Client: What surface does this nanobody cover on its target, ribonuclease P protein component 4 from Nitrososphaeria?

Target sequence: MKKSIAKQIAFQRVKNLIDTALYSSDEFALDHIKIARKIISKYKLKIPFEYKILFCKNCKRYIVPGKDSRIRIGRSNTKALRITCKYCNHTYRKVIEKISHN

Starting nanobody: EVQLLESGGGEVQPGGSLRLSCAASGFTFSLAVMSWYRQAPGKQREWVSTIMVFGSTYYAESVKGRFTISRDNAKNTLYLQMSSLRAEDTAVYYCAKGGVGTRPGDEAAFDYWGQGTLVTVKP

Co-folded model of the target and the binder:
């Protein structure tokens, strides 16, 4: 099996795990995130923008966007998000990266 | 301002195919849970399909195997490919947007809706 095919399958598994974690109960969400992180590390997957916003820049906790954080579109013509973590109340900007994740 | 603009509706013969599009603006499309709903005349609006932030898809039992939801985050566009259409698929089809944690089929959690596009499957 070619290595690029294995990375492609691993990436799809990561997407499914994160999507499930985002809407499932808190008690199972962390397990899905742990597995996703292991797969990302094992296959050296390129981290998508949506994954990067799942962790607070300040306190480093797993934060479900919109649930554990408040997300607003930044002002001006810069494509950035303003993210406020509901655990530590820190607000920060995250520039939206153009990444295809097929 | 959030806008959702559906297109692609029309008249089609039974067994035919249509592709619906929903052009989105005014929000971060890649962080939205997107759904299709439909409402036939005189009936309650019913869930059709949902695509999650990272691309997981969910379908109502009545459309499984016939409809395919997809999204293009670079174009801020949601799609519904419909095939093997039947008379009971005749409805106004609505695009709906929810936040990142919206569960598939949870209609109340979708906060913005398009005005709809009519799909008519001829008798």
């Amino acid at each position: 099996m070619k290595k690029s095919i294995a990375k492609q399958i691993a990436f799809q598994r990561v997407k499914n795990l994160i999507d499930t974690a985002l809407y499932s109960s808190d008690e199972f969400a962390l397990d899905h995130i742990k597995i996703a992180r292991k797969i990302i590390s094992k296959y050296k997957l390129k981290i998508p923008f949506e994954y990067k916003i799942l962790f607070c820049k300040n306190c480093k906790r797993y934060i479900v966007p919109g649930k554990d954080s408040r997300i607003r579109i930044g002002r001006s013509n810069t494509k950035a998000l303003r993210i406020t973590c509901k655990y530590c109340n820190h607000t920060y900007r995250k520039v939206i990266e153009k990444i295809s994740h097929n | 301002e959030v806008q959702l603009l559906e297109s692609g509706g029309g008249e089609v013969q039974p067994g035919g195919s249509l592709r619906l599009s929903c052009a989105a603006s005014g929000f971060t499309f890649s962080l939205a849970v997107m759904s299709w709903y439909r409402q036939a005349p005189g009936k309650q609006r019913e869930w059709v399909s949902t695509i999650m932030v990272f691309g997981s898809t969910y379908y109502a039992e009545s459309v499984k195997g016939r409809f395919t939801i997809s999204r293009d985050n670079a174009k801020n566009t949601l799609y519904l490919q419909m095939s093997s259409l039947r008379a009971e698929d005749t409805a106004v089809y609505y695009c709906a947007k929810g936040g990142v944690g919206t569960r598939p089929g949870d209609e109340a959690a979708f906060d913005y809706w398009g005005q709809g596009t009519l799909v008519t499957v001829k008798p």

Consultant: It covers a mostly helical face, with adjoining strands and loops, that mixes hydrophobic and charged side chains. Every structure and outcome here is a prediction, with no binding measurement behind it. Numbering runs sequentially along each chain, without an antibody scheme.

Client: What does isoleucine in place of the nanobody's Thr28, in CDR1, do?

Consultant: The starting design has no reliable pose, so the threonine has no assignable contacts. Predicted affinity is far higher with isoleucine, and this candidate becomes the baseline on which the next is built and judged. Ile28 rests on the target's Ile73 and Leu81, and a hydrophobic side chain plausibly suits these strand residues.

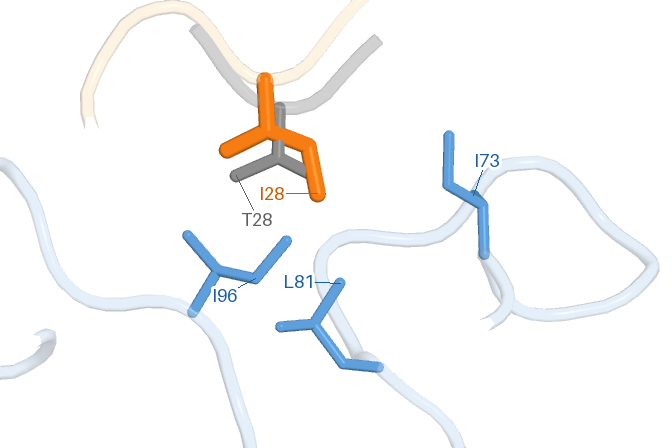
Isoleucine (orange) in place of Thr28 (gray), with target Ile73, Leu81 and Ile96 (blue). In every panel, a dashed line is a polar contact in that particular model; the text counts only contacts that most of the models share.

Client: And phenylalanine in place of Val100, in CDR3?

Consultant: The valine lies against target Leu22 and Pro65. The calculation strongly disfavors the substitution, so valine stays. No dependable pose emerges, perhaps because a rigid ring is hard to accommodate here.

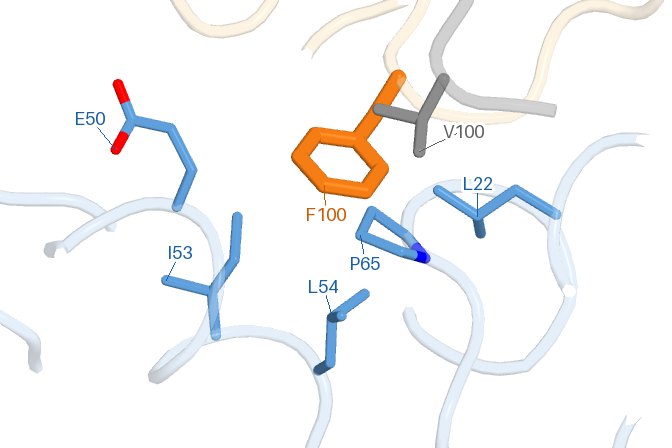
Phenylalanine in place of Val100, with target Leu22, Ile53, Leu54 and Pro65.

Client: Suppose we combine tryptophan in place of Leu31, histidine in place of Val53, arginine in place of Phe54 and histidine in place of Tyr58?

Consultant: Leu31 touches target Glu50 and Ile53. Val53 and Phe54 both contact target Leu22 and Glu50 and bond through their backbones to its Asp19, while Tyr58 hydrogen-bonds to target Tyr23. This candidate is expected to be a far weaker binder and is dropped. It cannot be placed reliably, and no single substitution can be blamed.

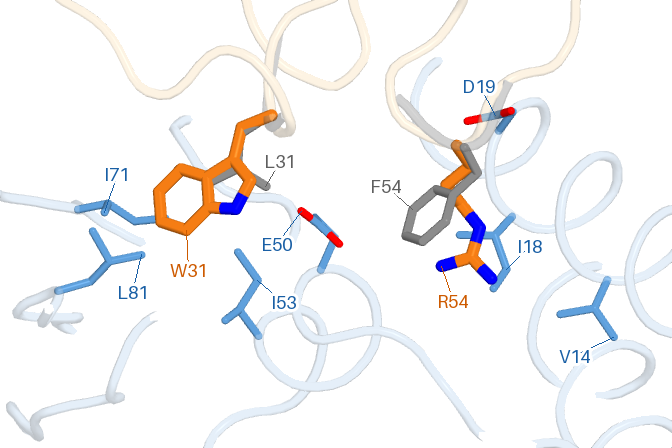
Arginine in place of Phe54 and tryptophan in place of Leu31, overlaid on the baseline pose, with target Ile18, Asp19, Glu50 and Ile53.

Client: What about histidine in place of Phe54 alone?

Consultant: That CDR2 ring sits among the target's Lys15, Ile18, Asp19, Leu22, Pro48, Glu50 and Tyr51. Predicted affinity is much lower, and phenylalanine stays. The pose becomes uncertain. The pocket, partly walled by the carbon stems of charged residues, probably suits a smaller, more polar ring poorly.

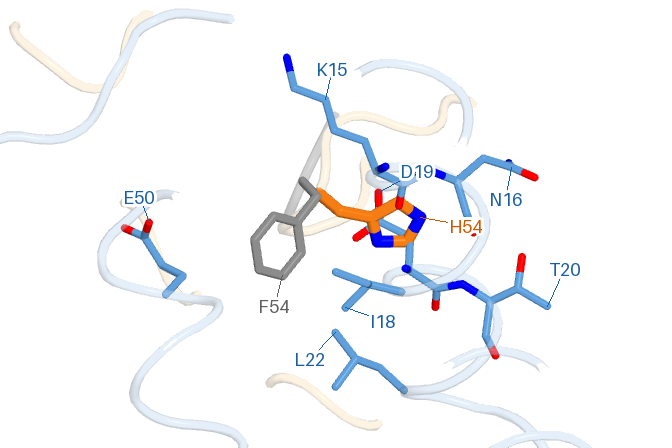
Histidine in place of Phe54, with target Lys15, Ile18, Asp19 and Leu22.

Client: How does tryptophan in place of Val100 fare?

Consultant: Against valine, with its contacts to target Leu22 and Pro65, it is heavily disfavored by the calculation and set aside. Tryptophan keeps both and adds target Ile53 and Leu54, but the nanobody's Val53 loses its backbone hydrogen bond to target Asp19. The bulky ring may push CDR2 out of position.

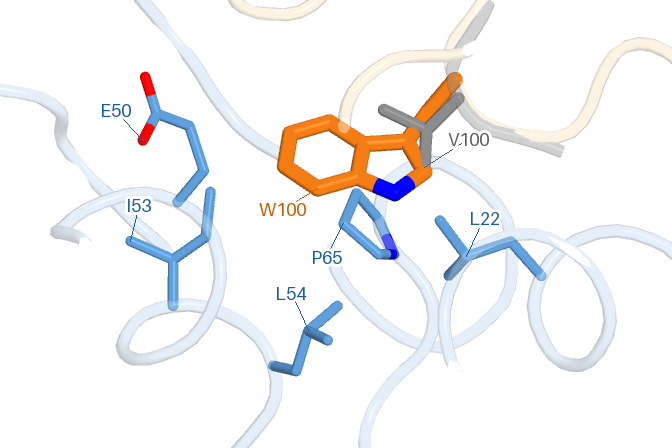
Tryptophan in place of Val100, with target Leu22, Ile53, Leu54 and Pro65.

Client: And methionine in place of Val100?

Consultant: The comparison is again with valine on target Leu22 and Pro65. Predicted affinity is higher, and Met100 joins the baseline. It reaches the same target residues as tryptophan without costing the bond to Asp19, probably because a flexible chain adapts where a ring cannot.

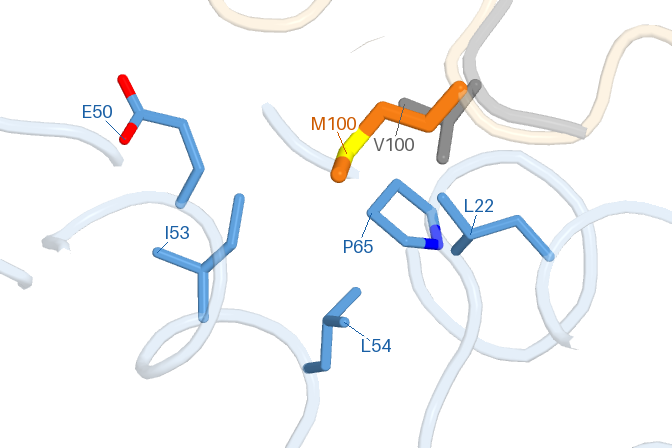
Methionine in place of Val100, with target Leu22, Ile53, Leu54 and Pro65.

Client: What happens with methionine in place of Gly101, next door?

Consultant: The glycine only grazes target Leu22 and Tyr23. A much weaker binder is expected, so glycine remains. With no trustworthy pose, there are no contacts to explain why.

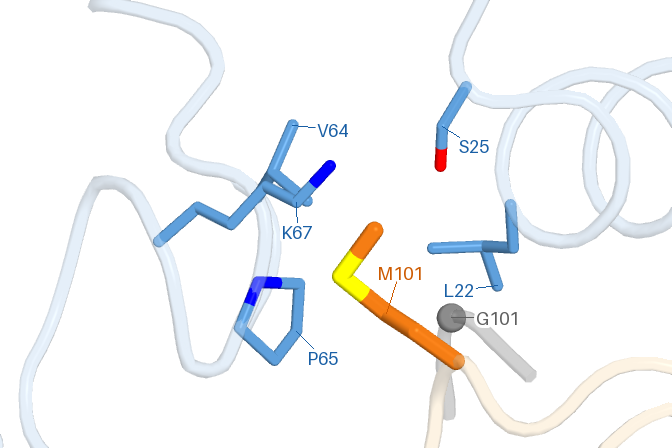
Methionine in place of Gly101, with target Leu22, Val64 and Pro65.

Client: Take isoleucine in place of Val53, arginine in place of Ser56, phenylalanine in place of Gly101 and tyrosine in place of Arg103. What then?

Consultant: Val53 and Ser56 hydrogen-bond to target Asp19, the serine also to target Asn16. Gly101 makes little contact, and Arg103 leans on target Tyr23 and bonds to its backbone. The calculation strongly disfavors the set, leaving the baseline unchanged. No clear pose results. Arginine might crowd the Asp19 site, but its effect is not isolated.

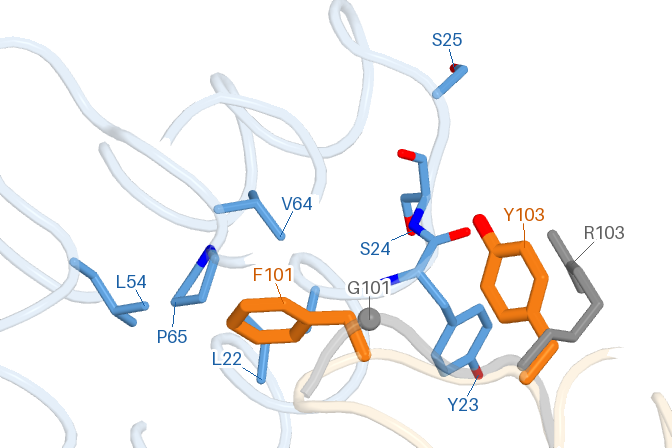
Phenylalanine in place of Gly101 and tyrosine in place of Arg103, overlaid on the baseline pose, with target Leu22, Tyr23 and Val64.

Client: How about threonine in place of Ile28, threonine in place of Ser56, alanine in place of Met100 and glycine in place of Ala109?

Consultant: Ile28 and Met100 occupy their hydrophobic patches, Ser56 bonds to target Asn16 and Asp19, and Ala109 has no persistent contact. Predicted affinity is about the same, and the baseline stands. Thr56 keeps the serine's bonds, but Thr28 only brushes its patch, Ala100 retains just target Pro65, and the nanobody's Val53 leaves target Glu50. The contacts do not explain why these losses are tolerated, so the value of Ile28 may depend on context.

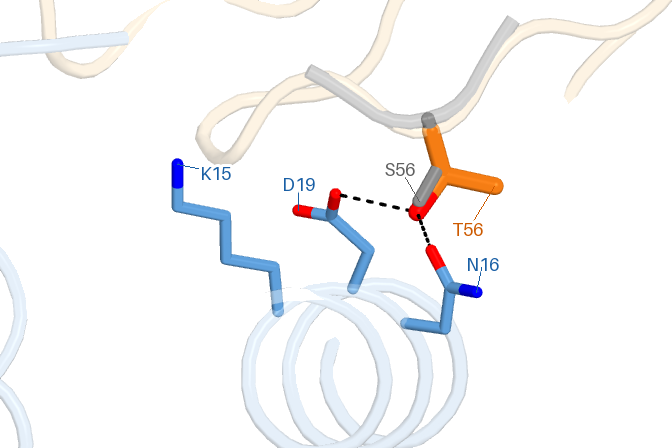
Threonine in place of Ser56, with target Lys15, Asn16 and Asp19.

Client: And asparagine in place of Ile28, aspartate in place of Met52, and tyrosine in place of both Ser56 and Arg103?

Consultant: Met52 lies across target Asp19 and Tyr23. The others meet the target's strand patch, Asn16 and Asp19, and Tyr23, respectively. Predicted affinity falls sharply, and nothing is carried forward. The model finds no settled pose. An aspartate near target Asp19 could be repelled, though any of the substitutions may contribute.

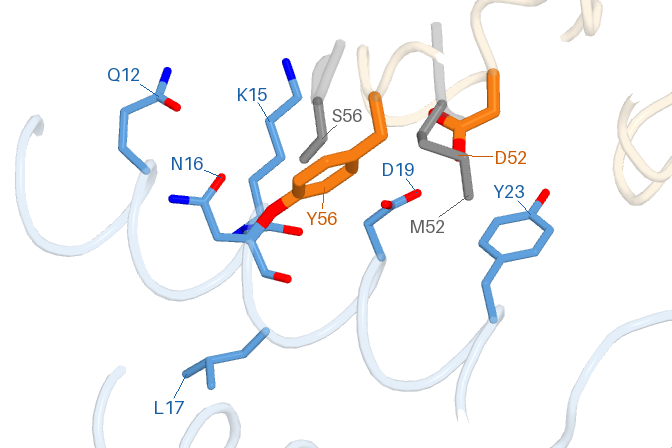
Tyrosine in place of Ser56 and aspartate in place of Met52, with target Asn16, Asp19 and Tyr23.

Client: What of tyrosine in place of Ile28, arginine in place of Ser30, threonine in place of Ser56 and proline in place of Met100?

Consultant: Ile28 contacts target Ile73 and Leu81, Ser30 bonds to target Glu50, and Ser56 to target Asn16 and Asp19. Met100 spans target Leu22, Ile53, Leu54 and Pro65. The calculation favors this candidate, which becomes the baseline.

Tyr28 adds target Phe49 and Ile96 and a hydrogen bond to Glu50. Arg30 forms a salt bridge with that glutamate, touches target Ile99 and bonds to the backbone of target Glu97. Thr56 preserves the serine's bonds, and Pro100 keeps target Leu22 and Pro65. Elsewhere, the nanobody's Leu31 gains target Pro65 while its Val53 loses target Glu50. The broader CDR1 contact is a plausible cause, but the credit belongs to the set.

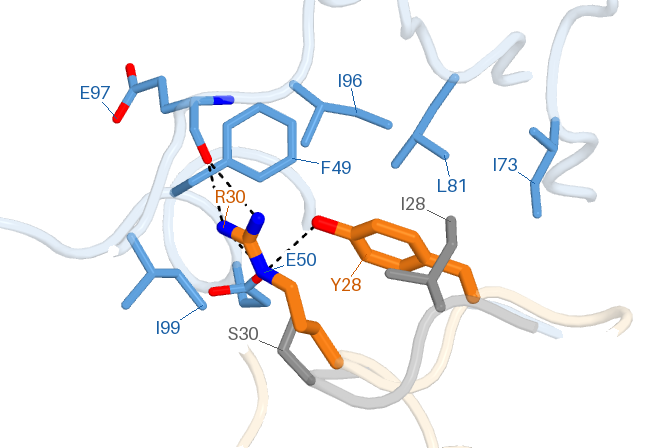
Tyrosine in place of Ile28 and arginine in place of Ser30, with target Phe49, Glu50, Ile96, Glu97 and Ile99.

Client: What does threonine in place of Arg103 do?

Consultant: In this baseline the arginine simply rests on target Tyr23. Predicted affinity is essentially level, so arginine stays. Threonine touches the same ring, although the nanobody's Tyr28 loses target Ile73. The positive charge appears dispensable.

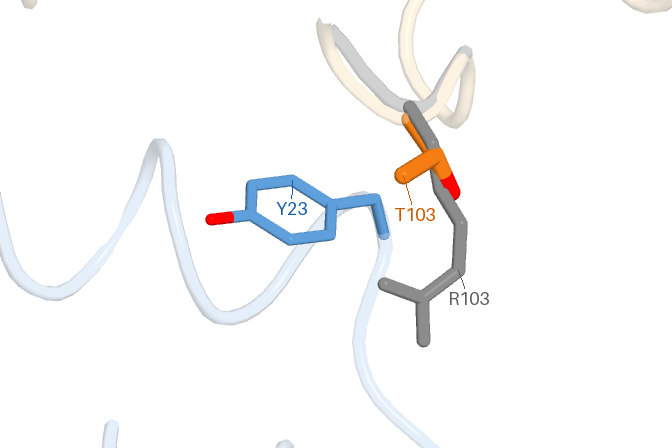
Threonine in place of Arg103, with target Tyr23.

Client: And tryptophan in place of Gly101?

Consultant: Glycine still just skims target Leu22 and Tyr23. The calculation has no real preference, and glycine is retained. Tryptophan reaches target Val64 and Gly66 without evident benefit. Methionine's poor showing came on a different baseline, so size alone is an unlikely explanation.

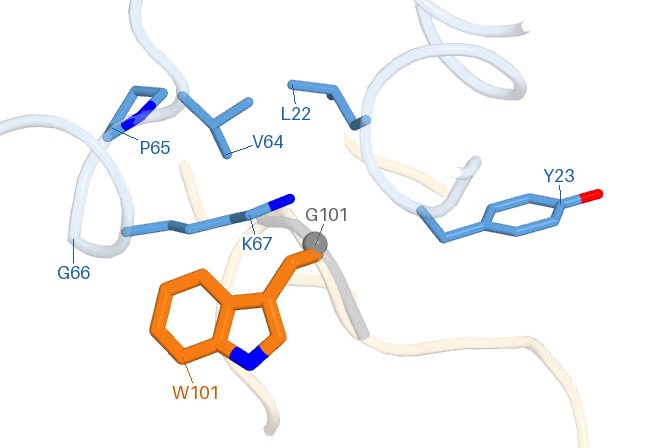
Tryptophan in place of Gly101, with target Leu22, Tyr23, Val64 and Gly66.

Client: What about alanine in place of Tyr28?

Consultant: The tyrosine covers target Phe49, Ile73, Leu81 and Ile96 and bonds to its Glu50. The candidate is expected to bind far more weakly and is discarded. Alanine scarcely reaches Ile73, and the nanobody's Arg30, Leu31 and Phe54 lose target Ile99, Pro65 and Leu22, respectively. The tyrosine seems to help seat the wider interface.

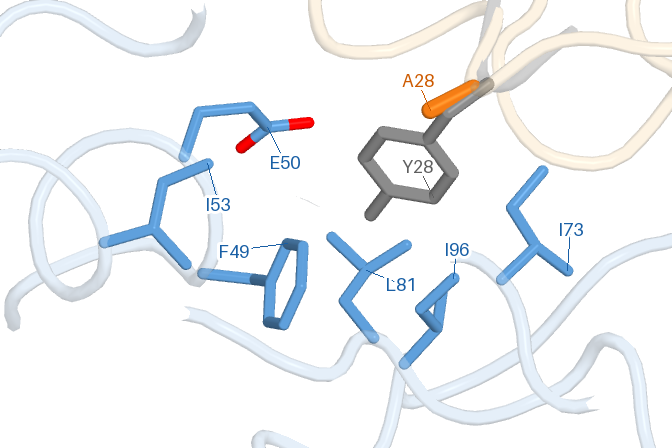
Alanine in place of Tyr28, with target Phe49, Glu50, Ile73, Leu81 and Ile96.

Client: How does tryptophan in place of Phe54 compare?

Consultant: Phenylalanine fills its helical pocket, which now includes the target's own Leu54. Predicted affinity is far lower, so the baseline holds. Tryptophan picks up target Phe11 but loses Leu22 and Leu54, and the nanobody's Tyr28 slips off target Ile73. The larger ring probably fits the pocket less well.

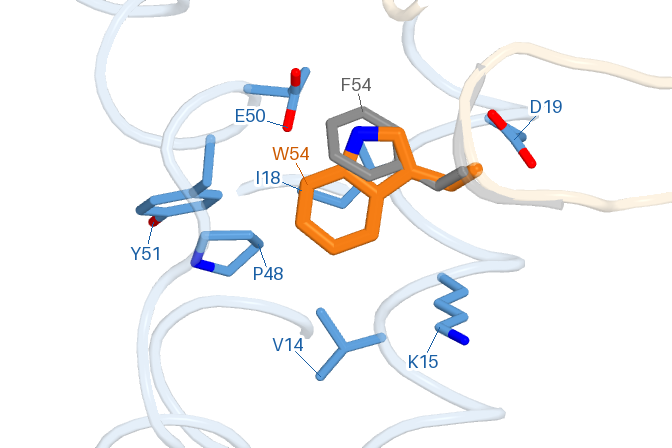
Tryptophan in place of Phe54, with target Lys15, Ile18, Pro48 and Tyr51.

Client: And tryptophan in place of Tyr58?

Consultant: The tyrosine hydrogen-bonds to target Tyr23. Expected binding is about unchanged, and tyrosine stays. Tryptophan gives up the bond and makes only glancing contact, suggesting that the bond contributes little.

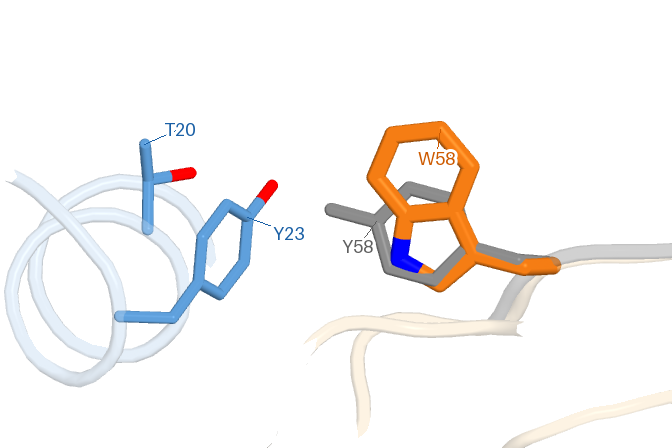
Tryptophan in place of Tyr58, with target Thr20 and Tyr23.

Client: What follows from leucine in place of Arg30, histidine in place of Met52, glutamate in place of Thr56 and leucine in place of Thr102?

Consultant: Arg30 pairs with target Glu50, Met52 and Thr56 both meet target Asp19, and Thr102 hardly reaches target Tyr23. This combination is strongly disfavored by the calculation and is not kept. Its pose is unresolved. Removing a salt bridge and putting an acid beside Asp19 are both suspects, but cannot be separated.

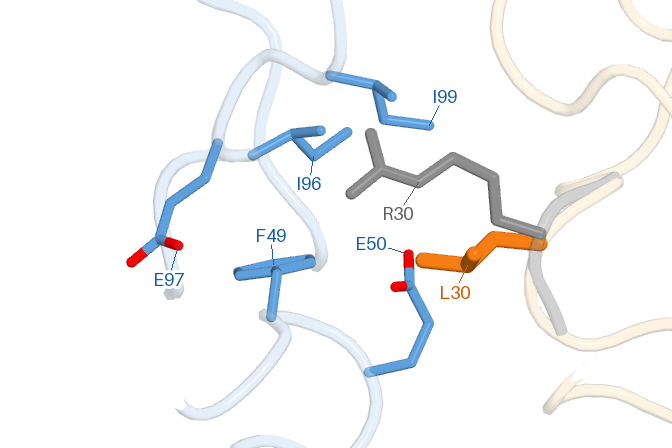
Leucine in place of Arg30, overlaid on the baseline pose, with target Glu50, Glu97 and Ile99.

Client: What about phenylalanine in place of Leu31?

Consultant: The leucine sits against target Glu50, Ile53 and Pro65. Predicted affinity is lower, so leucine remains. Phenylalanine keeps those partners and adds target Ile71, so the contacts alone do not explain the decline.

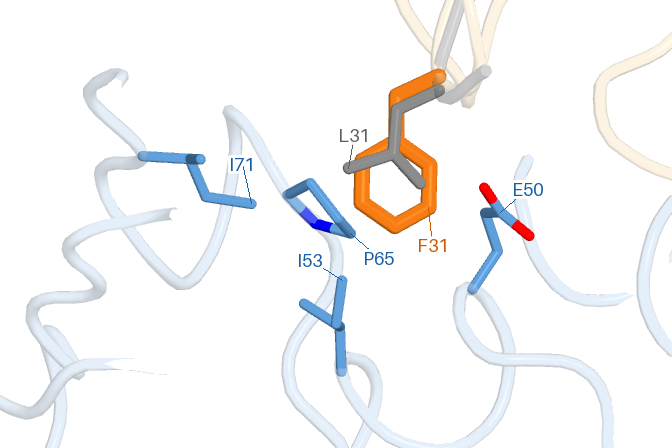
Phenylalanine in place of Leu31, with target Glu50, Ile53, Pro65 and Ile71.

Client: And threonine in place of Phe27, lysine in place of Arg30, isoleucine in place of Phe54 and tyrosine in place of Gly101?

Consultant: Phe27 and Gly101 are marginal contacts, whereas Arg30 holds target Glu50 and Phe54 fills the pocket. A far weaker binder is expected, and the baseline stays. No convincing pose appears. Losing Phe54 would fit the earlier results, though this candidate does not isolate it.

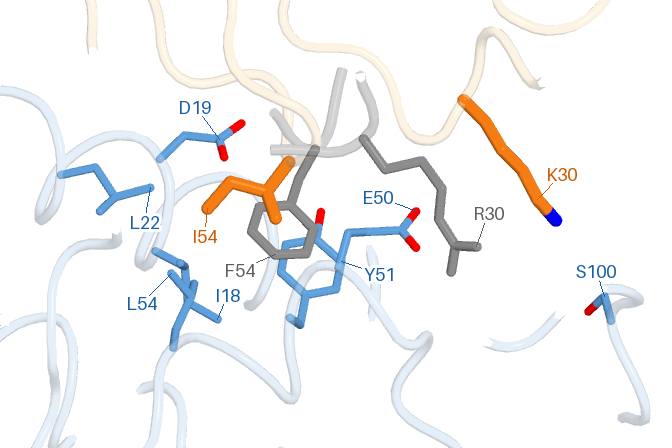
Isoleucine in place of Phe54 and lysine in place of Arg30, with target Ile18, Asp19, Leu22 and Glu50.

Client: Which design ranks highest overall?

Consultant: It is the one carrying Tyr28, Arg30, Thr56 and Pro100, with a confidently modelled interface and far higher predicted affinity than the start.

Its sequence: EVQLLESGGGEVQPGGSLRLSCAASGFYFRLAVMSWYRQAPGKQREWVSTIMVFGTTYYAESVKGRFTISRDNAKNTLYLQMSSLRAEDTAVYYCAKGGPGTRPGDEAAFDYWGQGTLVTVKP

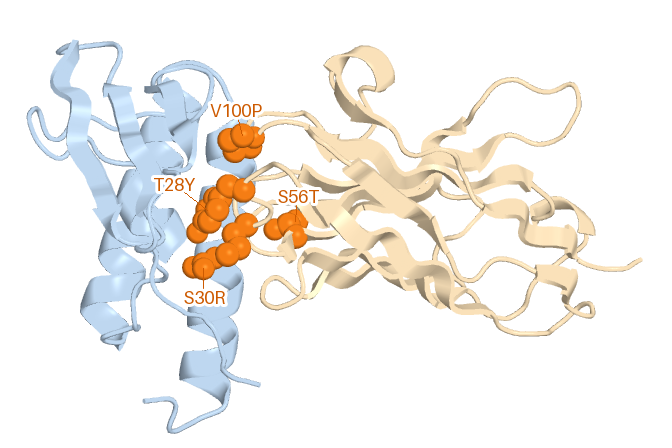
The whole complex, target in pale blue and nanobody in pale orange, with side chains that differ from the start as orange spheres.

Client: So what does this target want from a binder?

Consultant: In CDR2, the predictions favor phenylalanine at 54 in the helical pocket, with the surrounding backbone hydrogen-bonded to target Asp19. A small hydroxyl side chain at 56, serine or threonine, suits target Asn16 and Asp19.

In CDR1, they favor a substantial side chain at 28 on the hydrophobic patch around target Ile73 and Leu81, and leucine at 31. The best combination has Tyr28 and Arg30 both engaging target Glu50. In CDR3, position 100 suits a nonaromatic, nonpolar residue such as methionine or proline against target Leu22 and Pro65. Binder positions 58 and 103, beside target Tyr23, look more forgiving.

The predictions argue against replacing Phe54, cutting Tyr28 to alanine, aromatic rings at 31 or 100, and methionine at 101. Less certainly, they disfavor acidic or bulky substitutions at 52 and 56, beside target Asp19. Extra contacts alone do not raise predicted affinity, particularly when they come at the cost of existing ones.